The starting design is an 89-residue helical minibinder that lies with its first and third helices against an integrase DNA-binding domain-containing protein from Rhodobacterales. All structures and effects on binding described here are computed, and none is measured.

Target sequence: MATLNPNTHVLLDGEVKVYKRPNSKRWQATFKIDEHWIRISTGKRDLEEAKTVAREQYLDYRFRAKHDLTVVTKRFEDVAL

Starting design: MSFFKGFFAALKKLGLPEEAMNAIKKAAGKLEKEKDLDFDAAAKLMIRYMDRFARAVKRAKSKKELRREARRITRDFRRDARRLARKAQ

Structure prediction before any mutation:
């Protein structure tokens, strides 16, 4: 049980965590979207690259979940003007 | 890599006027070049303005109204981006 160790990094005021599992060479990221925890592999061995991927993934999930920009968003012009 | 790539893609899907898209890209491009950019603050900026643009698109009753509101929100984005850039220096 490791708290605030070198294998766990917090981003965006606690919204995103970047961490390594004991048997992994690559960084993982976890964050919460709409009451659901998302966990992904960053695919990166380098910490700074992993942080970049984690932020990008968090924003991508958040923009999709919060605004449903692909599925149900009715753009003004798509509704018979 | 562009830290703002997802932001631009999401804004494009909202159907913002081209003028607003161009101004947002320009301001974000300058901000991204700052040596000591606070990436957490930049992420918060994107989240806040995505919410504002999305609300403007949802509320707009016409293309003219959308253009006007997008212009106002873009002006605020540019101002906040400049403030963040100054803190990064």
């Amino acid at each position: 049980m490791a708290t605030l160790n070198p294998n766990t990094h917090v981003l965006l005021d606690g919204e995103v965590k970047v961490y390594k599992r004991p048997n992994s060479k690559r960084w993982q990221a976890t964050f919460k979207i709409d009451e659901h925890w998302i966990r992904i592999s960053t695919g990166k061995r380098d910490l700074e690259e992993a942080k970049t991927v984690a932020r990008e993934q968090y924003l991508d999930y958040r923009f999709r979940a919060k605004h449903d920009l692909t599925v149900v968003t009715k753009r003004f012009e798509d509704v018979a003007l | 890599m562009s830290f703002f790539k997802g932001f631009f893609a999401a804004l494009k899907k909202l159907g913002l006027p081209e003028e607003a898209m161009n101004a947002i890209k320009k301001a974000a491009g300058k901000l991204e070049k700052e040596k000591d950019l606070d990436f957490d603050a930049a992420a918060k900026l994107m989240i806040r303005y995505m919410d504002r643009f999305a609300r403007a698109v949802k509320r707009a009753k016409s293309k003219k109204e959308l253009r006007r509101e997008a212009r106002r929100i873009t002006r605020d984005f540019r101002r906040d981006a400049r403030r963040l850039a100054r803190k990064a220096q």

On the binder's first helix, Phe3 rests on target Arg55, Phe7 and Ala10 on target Phe63, and Leu14 on target Leu69. From the third helix, Phe39, Ala43, Met46, Ile47 and Met50 cover the target's Leu12, Arg55, Leu59, Arg62 and Phe63, while Asp40 and Lys44 form salt bridges with target Arg55 and Asp13, respectively. Each step mutates the incumbent, the best binder so far, and is compared with it.

Step 1 makes Ile47Met and Asp51Ser, and predicted binding is greatly diminished. In the incumbent's third helix, Ile47 packs against target Leu59 and Arg62, and Asp51 grazes Arg62. The mutant cannot be placed reliably on the target. Losing either the branched side chain or the acid near an arginine could be responsible.

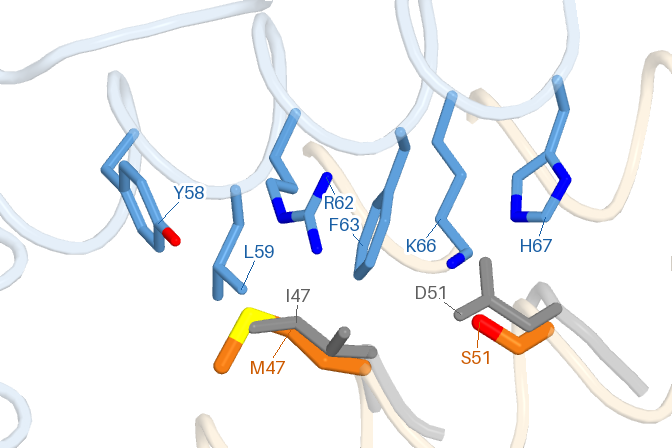
Ile47Met and Asp51Ser near target Leu59, Arg62 and Phe63, with old side chains gray, new ones orange and target residues blue. Dashes in these pictures mark polar contacts in a single prediction; the text goes by what most predictions agree on, which may be fewer bonds.

In step 2, the Lys63Ser variant is expected to bind about as tightly as the incumbent. Lys63, on the fourth helix, lies against target Phe76, which the shorter serine hardly reaches. That contact appears dispensable.

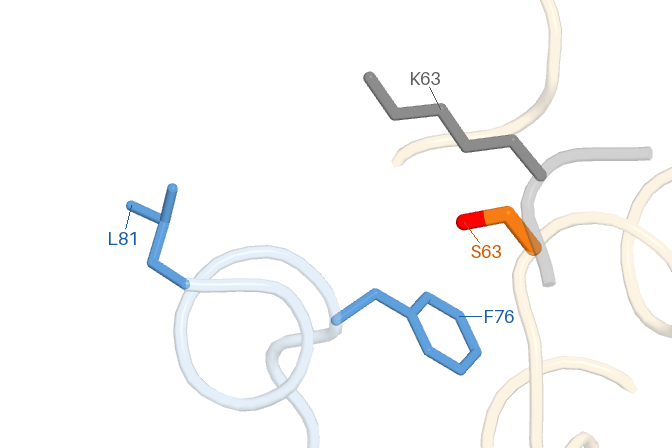
Lys63Ser beside target Phe76 and Leu81.

Step 3 combines Lys13Tyr and Ala43Asn, and predicted binding moves neither up nor down. The binder shifts, and Tyr13 meets target Phe63, whereas the lysine only brushed target Leu69. Asn43 keeps alanine's contact with target Leu12 and trades Leu59 for Arg55, hydrogen-bonding to its backbone. Binder Phe7 leaves Phe63, so gains and losses may cancel.

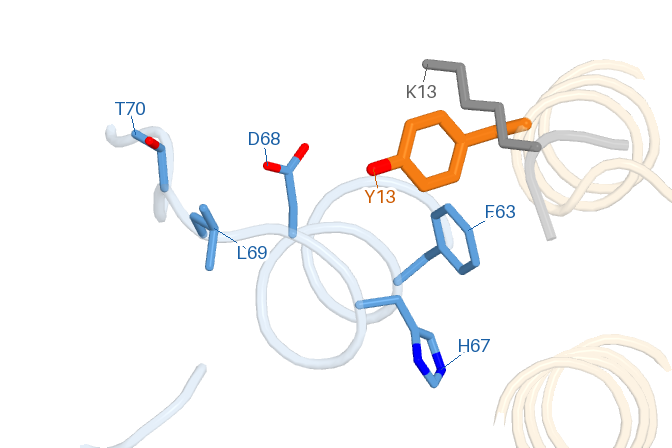
Lys13Tyr near target Phe63, His67 and Leu69.

For Leu14Tyr, step 4, the computed outcome is a wash. This first-helix position exchanges packing on target Leu69 for packing and a hydrogen bond with target Thr70, while binder Ala10 loses target Phe63. The incumbent stands.

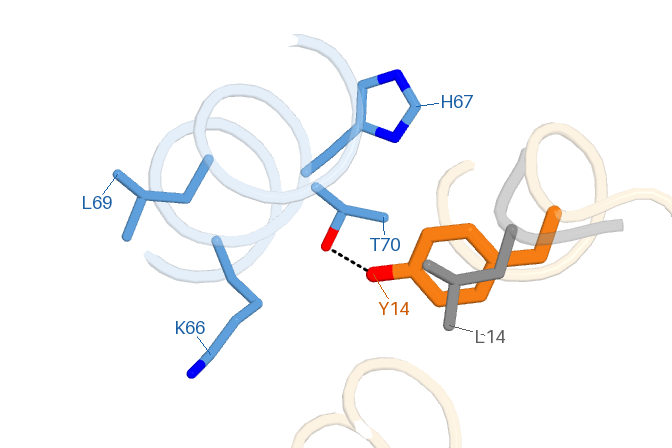
Leu14Tyr beside target Leu69 and Thr70.

Step 5 is Ile47Tyr, and the prediction is much worse. Isoleucine's packing on target Leu59 and Arg62 gives way to a complex with no dependable pose. Because this mutation comes alone, it shows that position 47 is sensitive. Together with step 1, it suggests a site that suits a compact, branched side chain better than a longer one.

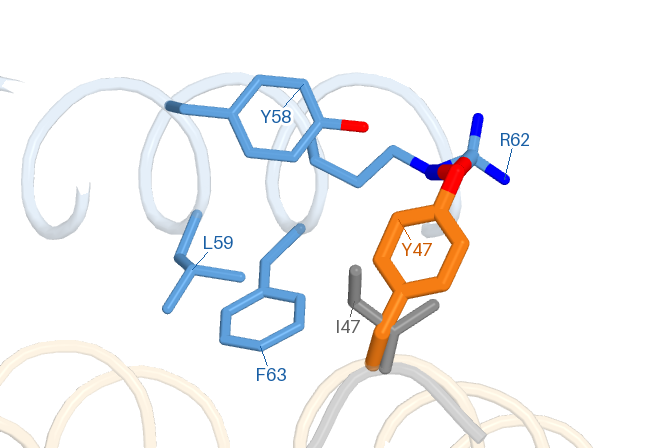
Ile47Tyr among target Tyr58, Leu59, Arg62 and Phe63.

In step 6, Gly6Ile with Val57Ala is a predicted gain for binding. Gly6 scarcely reaches target Phe63, whereas isoleucine extends from the first helix onto target Glu56, Leu59, Asp60 and Phe63. Ala57 makes a backbone hydrogen bond to target Arg75 where valine had no stable contact, and binder Met46 loses Leu59. Filling the space over the hydrophobic patch is a plausible cause, although the mutations are not separated. Both are carried forward.

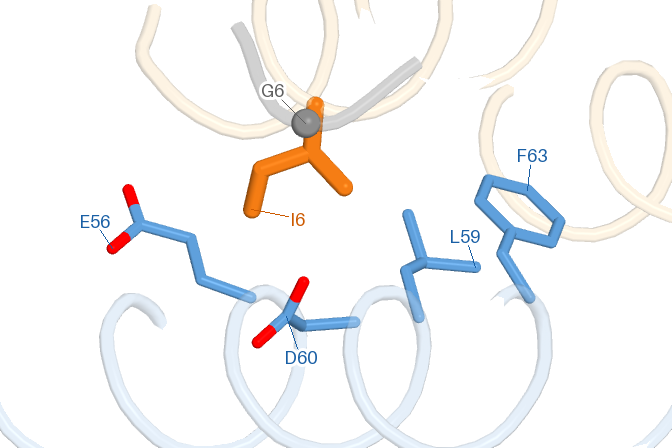
Gly6Ile against target Glu56, Leu59, Asp60 and Phe63.

Step 7 introduces Leu14Phe and Asp51Glu, and modelled binding is preserved. Phe14 stays on target Leu69 but lacks the leucine's backbone hydrogen bond to target Thr73. Glu51 retains the salt bridge that Asp51 now makes with target Arg62 and also reaches target His67. Either acid seems to serve, and the incumbent remains.

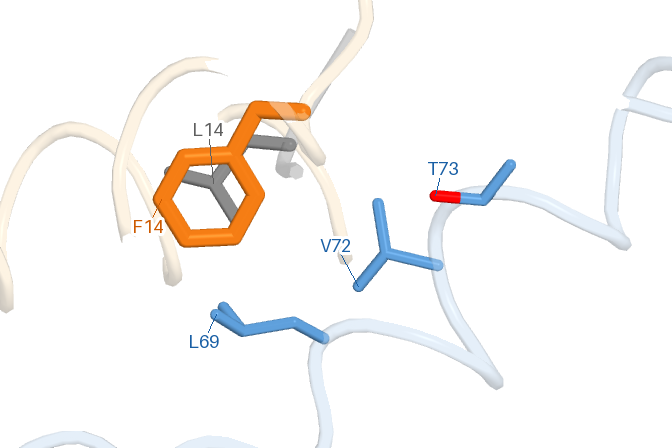
Leu14Phe near target Leu69, Val72 and Thr73.

In step 8, the variant carrying Ile6Gln and Lys58Met is likely, by prediction, to bind far less tightly. Gln6 keeps target Glu56 and Asp60 but gives up Leu59 and Phe63, the hydrophobic part of isoleucine's site. Met58 retains a backbone hydrogen bond to target Arg75 but loses lysine's packing on target Val72. The polar residue at position 6 is a reasonable suspect, though both mutations remove contacts.

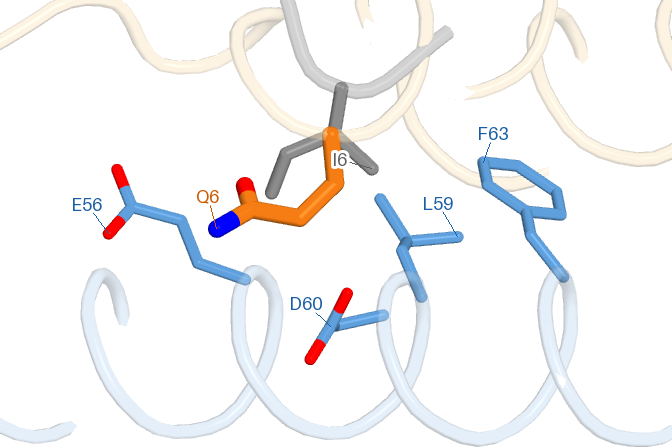
Ile6Gln beside target Glu56, Leu59, Asp60 and Phe63.

Step 9 pairs Ile6Asp with Phe39Tyr, and predicted binding goes down. Asp6 still touches target Phe63, but it loses Glu56 and Leu59 and sets its negative charge near target Asp60. Tyr39 lies on target Arg55 as phenylalanine did, so repulsion and lost packing at position 6 are the likelier explanation.

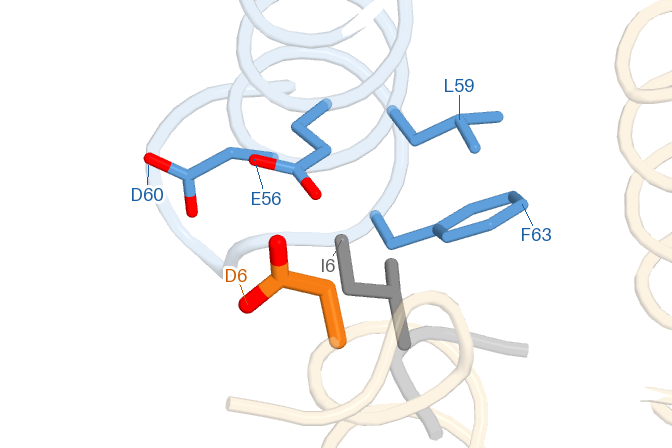
Ile6Asp beside target Glu56, Leu59, Asp60 and Phe63.

For Asp40Trp, step 10, the computed outcome is a large loss. Asp40 ties the third helix to two parts of the target: it packs on the loop residue Leu12 and hydrogen-bonds to its backbone, and it forms a salt bridge with the helical Arg55. Tryptophan is bulky and uncharged, and no convincing pose emerges with it.

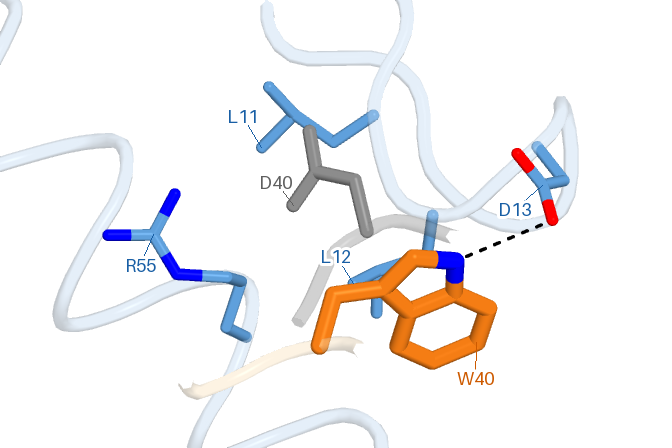
Asp40Trp near target Leu11, Leu12, Asp13 and Arg55.

Step 11 is Met50His, and the prediction is better. Histidine preserves methionine's contact with target Phe63 and adds target Lys66, while binder Leu14 comes off target Leu69. A ring with polar nitrogens may suit this boundary between aromatic and charged surface. His50 joins the incumbent.

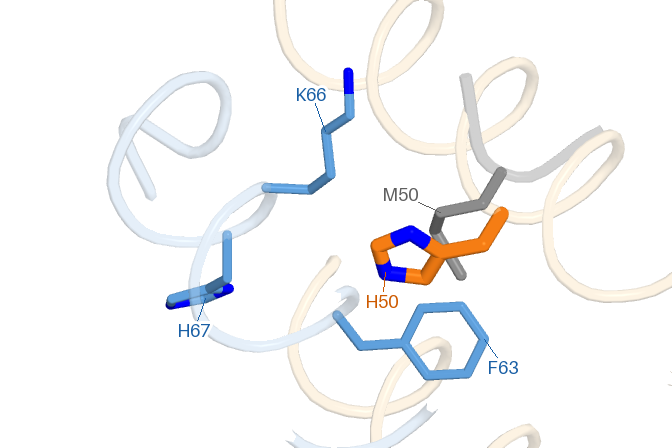
Met50His against target Phe63, Lys66 and His67.

In step 12, Phe39Ala with Ala54Met is a gain for predicted binding. Ala39 still touches target Arg55, so that contact needs no ring. Ala54 only grazed target Thr70, but methionine packs on target Lys66 and His67. Binder Lys13 also reaches His67, and binder Phe3 leaves target Glu56. Wider coverage of the target helix may explain the gain, though neither mutation is tested alone. Both are kept.

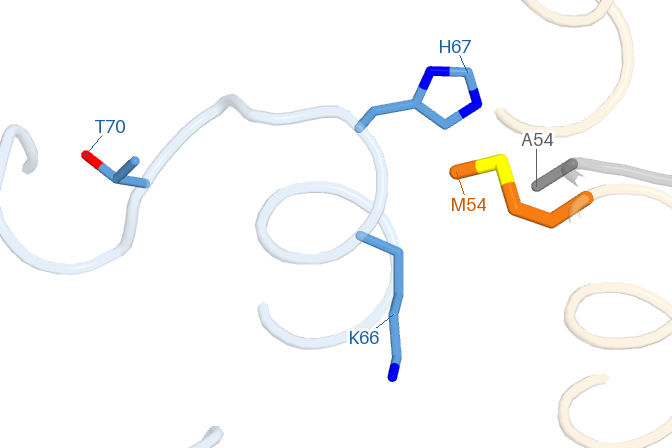
Ala54Met near target Lys66, His67 and Thr70.

Step 13 makes Leu14Met and Lys44Arg, and modelled binding is maintained. Met14 has no lasting contact, whereas the leucine now rests on target His67. Arg44 keeps the salt bridge to target Asp13 and adds packing there. The incumbent is unchanged.

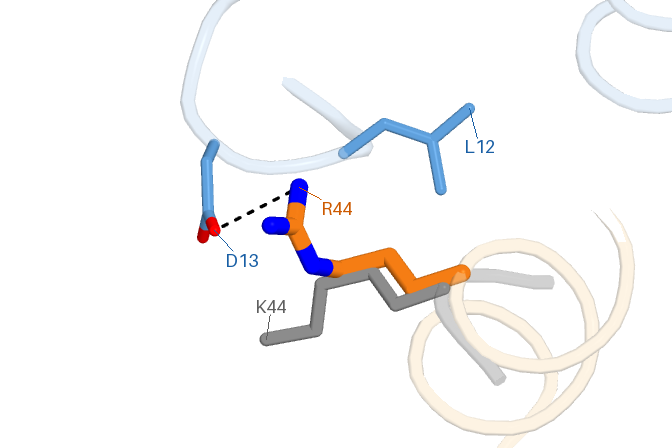
Lys44Arg beside target Leu12 and Asp13.

In step 14, the Ala10Asp variant is expected to bind less tightly than the incumbent. Ala10 sits on target Phe63 and makes a backbone hydrogen bond to target His67. Aspartate keeps the packing but loses the bond, and its larger, charged side chain probably fits poorly against the aromatic ring.

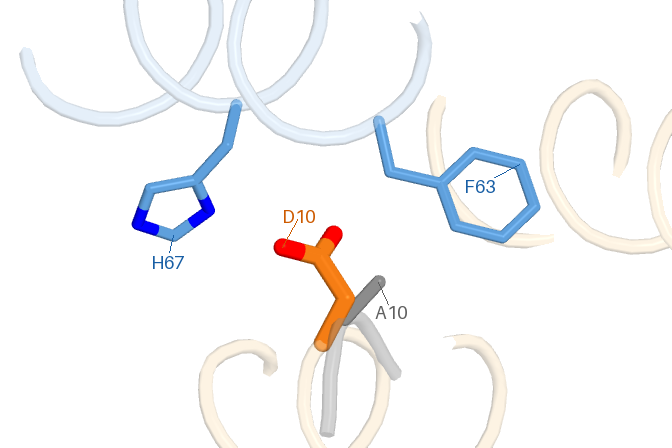
Ala10Asp near target Phe63 and His67, with the old binder laid onto the new pose.

Step 15 combines Phe7Asp and Lys44His, and predicted binding falls sharply. Asp7 abandons the contact that phenylalanine made with target Phe63. His44 touches target Leu12 and replaces the salt bridge to target Asp13 with a hydrogen bond. The binder shifts toward target Leu69 and Val72, and its Ile6 loses target Glu56, Leu59 and Asp60. Either mutation could drive this rearrangement.

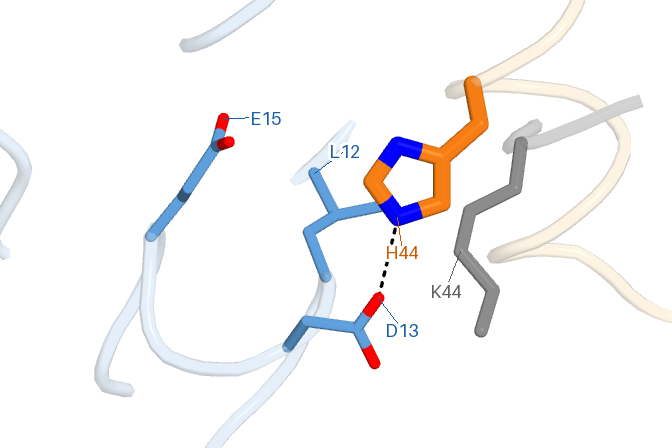
Lys44His near target Leu12, Asp13 and Glu15.

For Leu14Met with Ala43Phe, step 16, the modelled outcome is a loss. Met14 weakens leucine's contact with target His67. Ala43 lightly touches target Leu12 and Leu59, whereas phenylalanine presses on Arg55, Glu56 and Leu59, and the pose moves. Since Met14 was tolerated in step 13, the ring at position 43 may be too large for its site despite its added contacts.

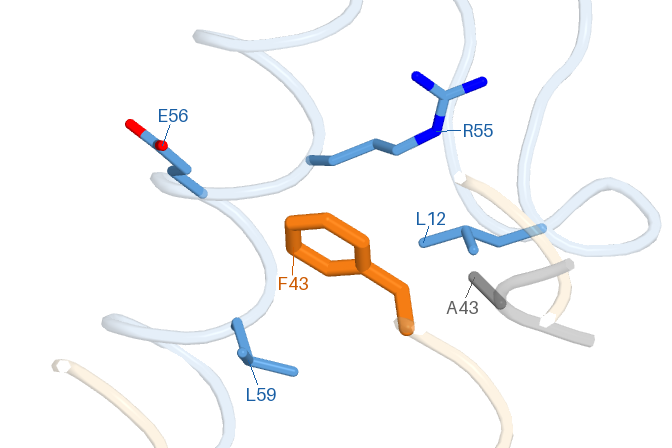
Ala43Phe among target Leu12, Arg55, Glu56 and Leu59.

Step 17 brings Ala10Val and Ala39Lys, and the prediction is worse. Val10 packs on target Phe63 and His67 but, like Asp10, lacks alanine's backbone hydrogen bond. Lys39 keeps the contact with target Arg55 while bringing a like charge to it. Binder Lys13 loses His67, and binder Ile47 loses target Tyr58. Crowding at position 10, charge at 39, or both may contribute.

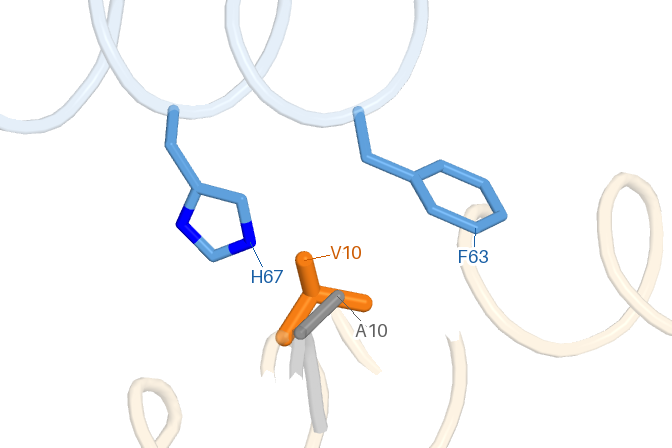
Ala10Val near target Phe63 and His67, with the old binder laid onto the new pose.

In step 18, Lys44Arg alone is predicted to be binding-neutral. Both side chains form the salt bridge with target Asp13, suggesting that either long, positive residue will do. Lysine is retained.

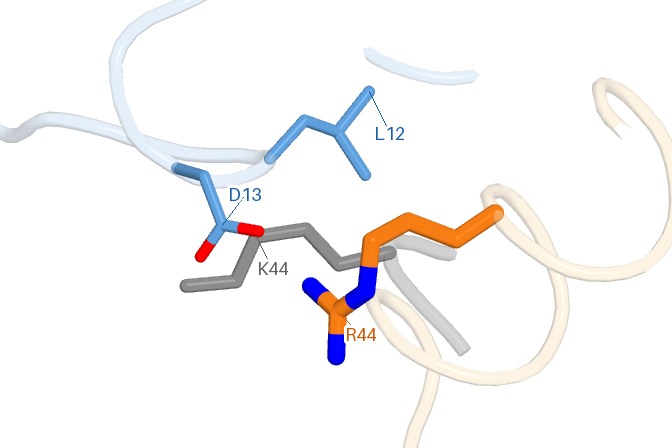
Lys44Arg next to target Leu12 and Asp13.

Step 19 makes Ile6Val, and computed binding is preserved. Valine still covers target Leu59, Asp60 and Phe63. It no longer reaches target Glu56, which binder Phe3 picks up, and binder Asp40 loses target Leu11. A smaller branched hydrophobe appears sufficient, and the incumbent stays.

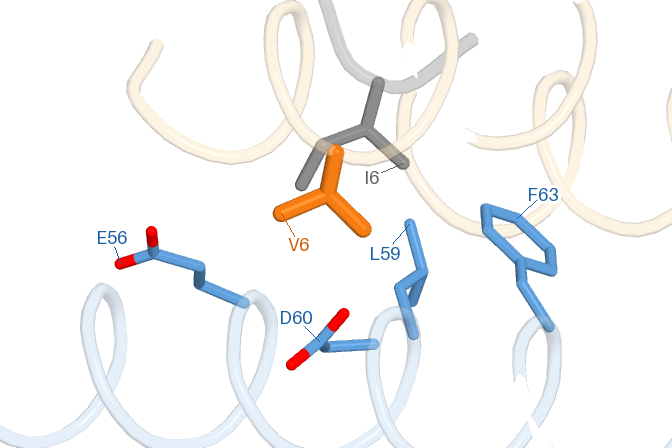
Ile6Val against target Glu56, Leu59, Asp60 and Phe63.

The best design is the one from step 12, carrying Gly6Ile, Phe39Ala, Met50His, Ala54Met and Val57Ala. Its interface is modelled with confidence, and it is predicted to bind far better than the starting design. In this model, binder His50 contacts only target Phe63, and binder Ala57 is no longer among the steady contacts.

Final design: MSFFKIFFAALKKLGLPEEAMNAIKKAAGKLEKEKDLDADAAAKLMIRYHDRFMRAAKRAKSKKELRREARRITRDFRRDARRLARKAQ

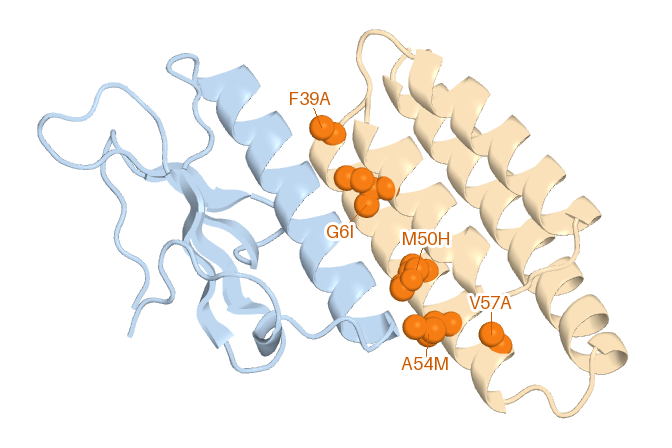
The whole final complex, with the target pale blue, the binder pale orange and side chains that differ from the start as orange spheres.

The predictions favor a binder that covers the target helix from Arg55 to His67, centered on Leu59 and Phe63. On the binder, they favor isoleucine or valine at position 6, phenylalanine at 7, a small alanine at 10 and isoleucine at 47, with His50 and Met54 extending the interface along that helix. Around this core, they favor complementary charges: Asp40 against target Arg55 and the Leu12 backbone, lysine or arginine at 44 against target Asp13, and an acid at 51 against target Arg62. Binder positions 14 and 63 appear permissive. Bulky aromatics at 40, 43 or 47, polar or acidic residues at 6 or 7, anything larger than alanine at 10, and lysine at 39 are best avoided, although the evidence at 7, 39 and 43, and against polar residues at 6, comes only from paired mutations.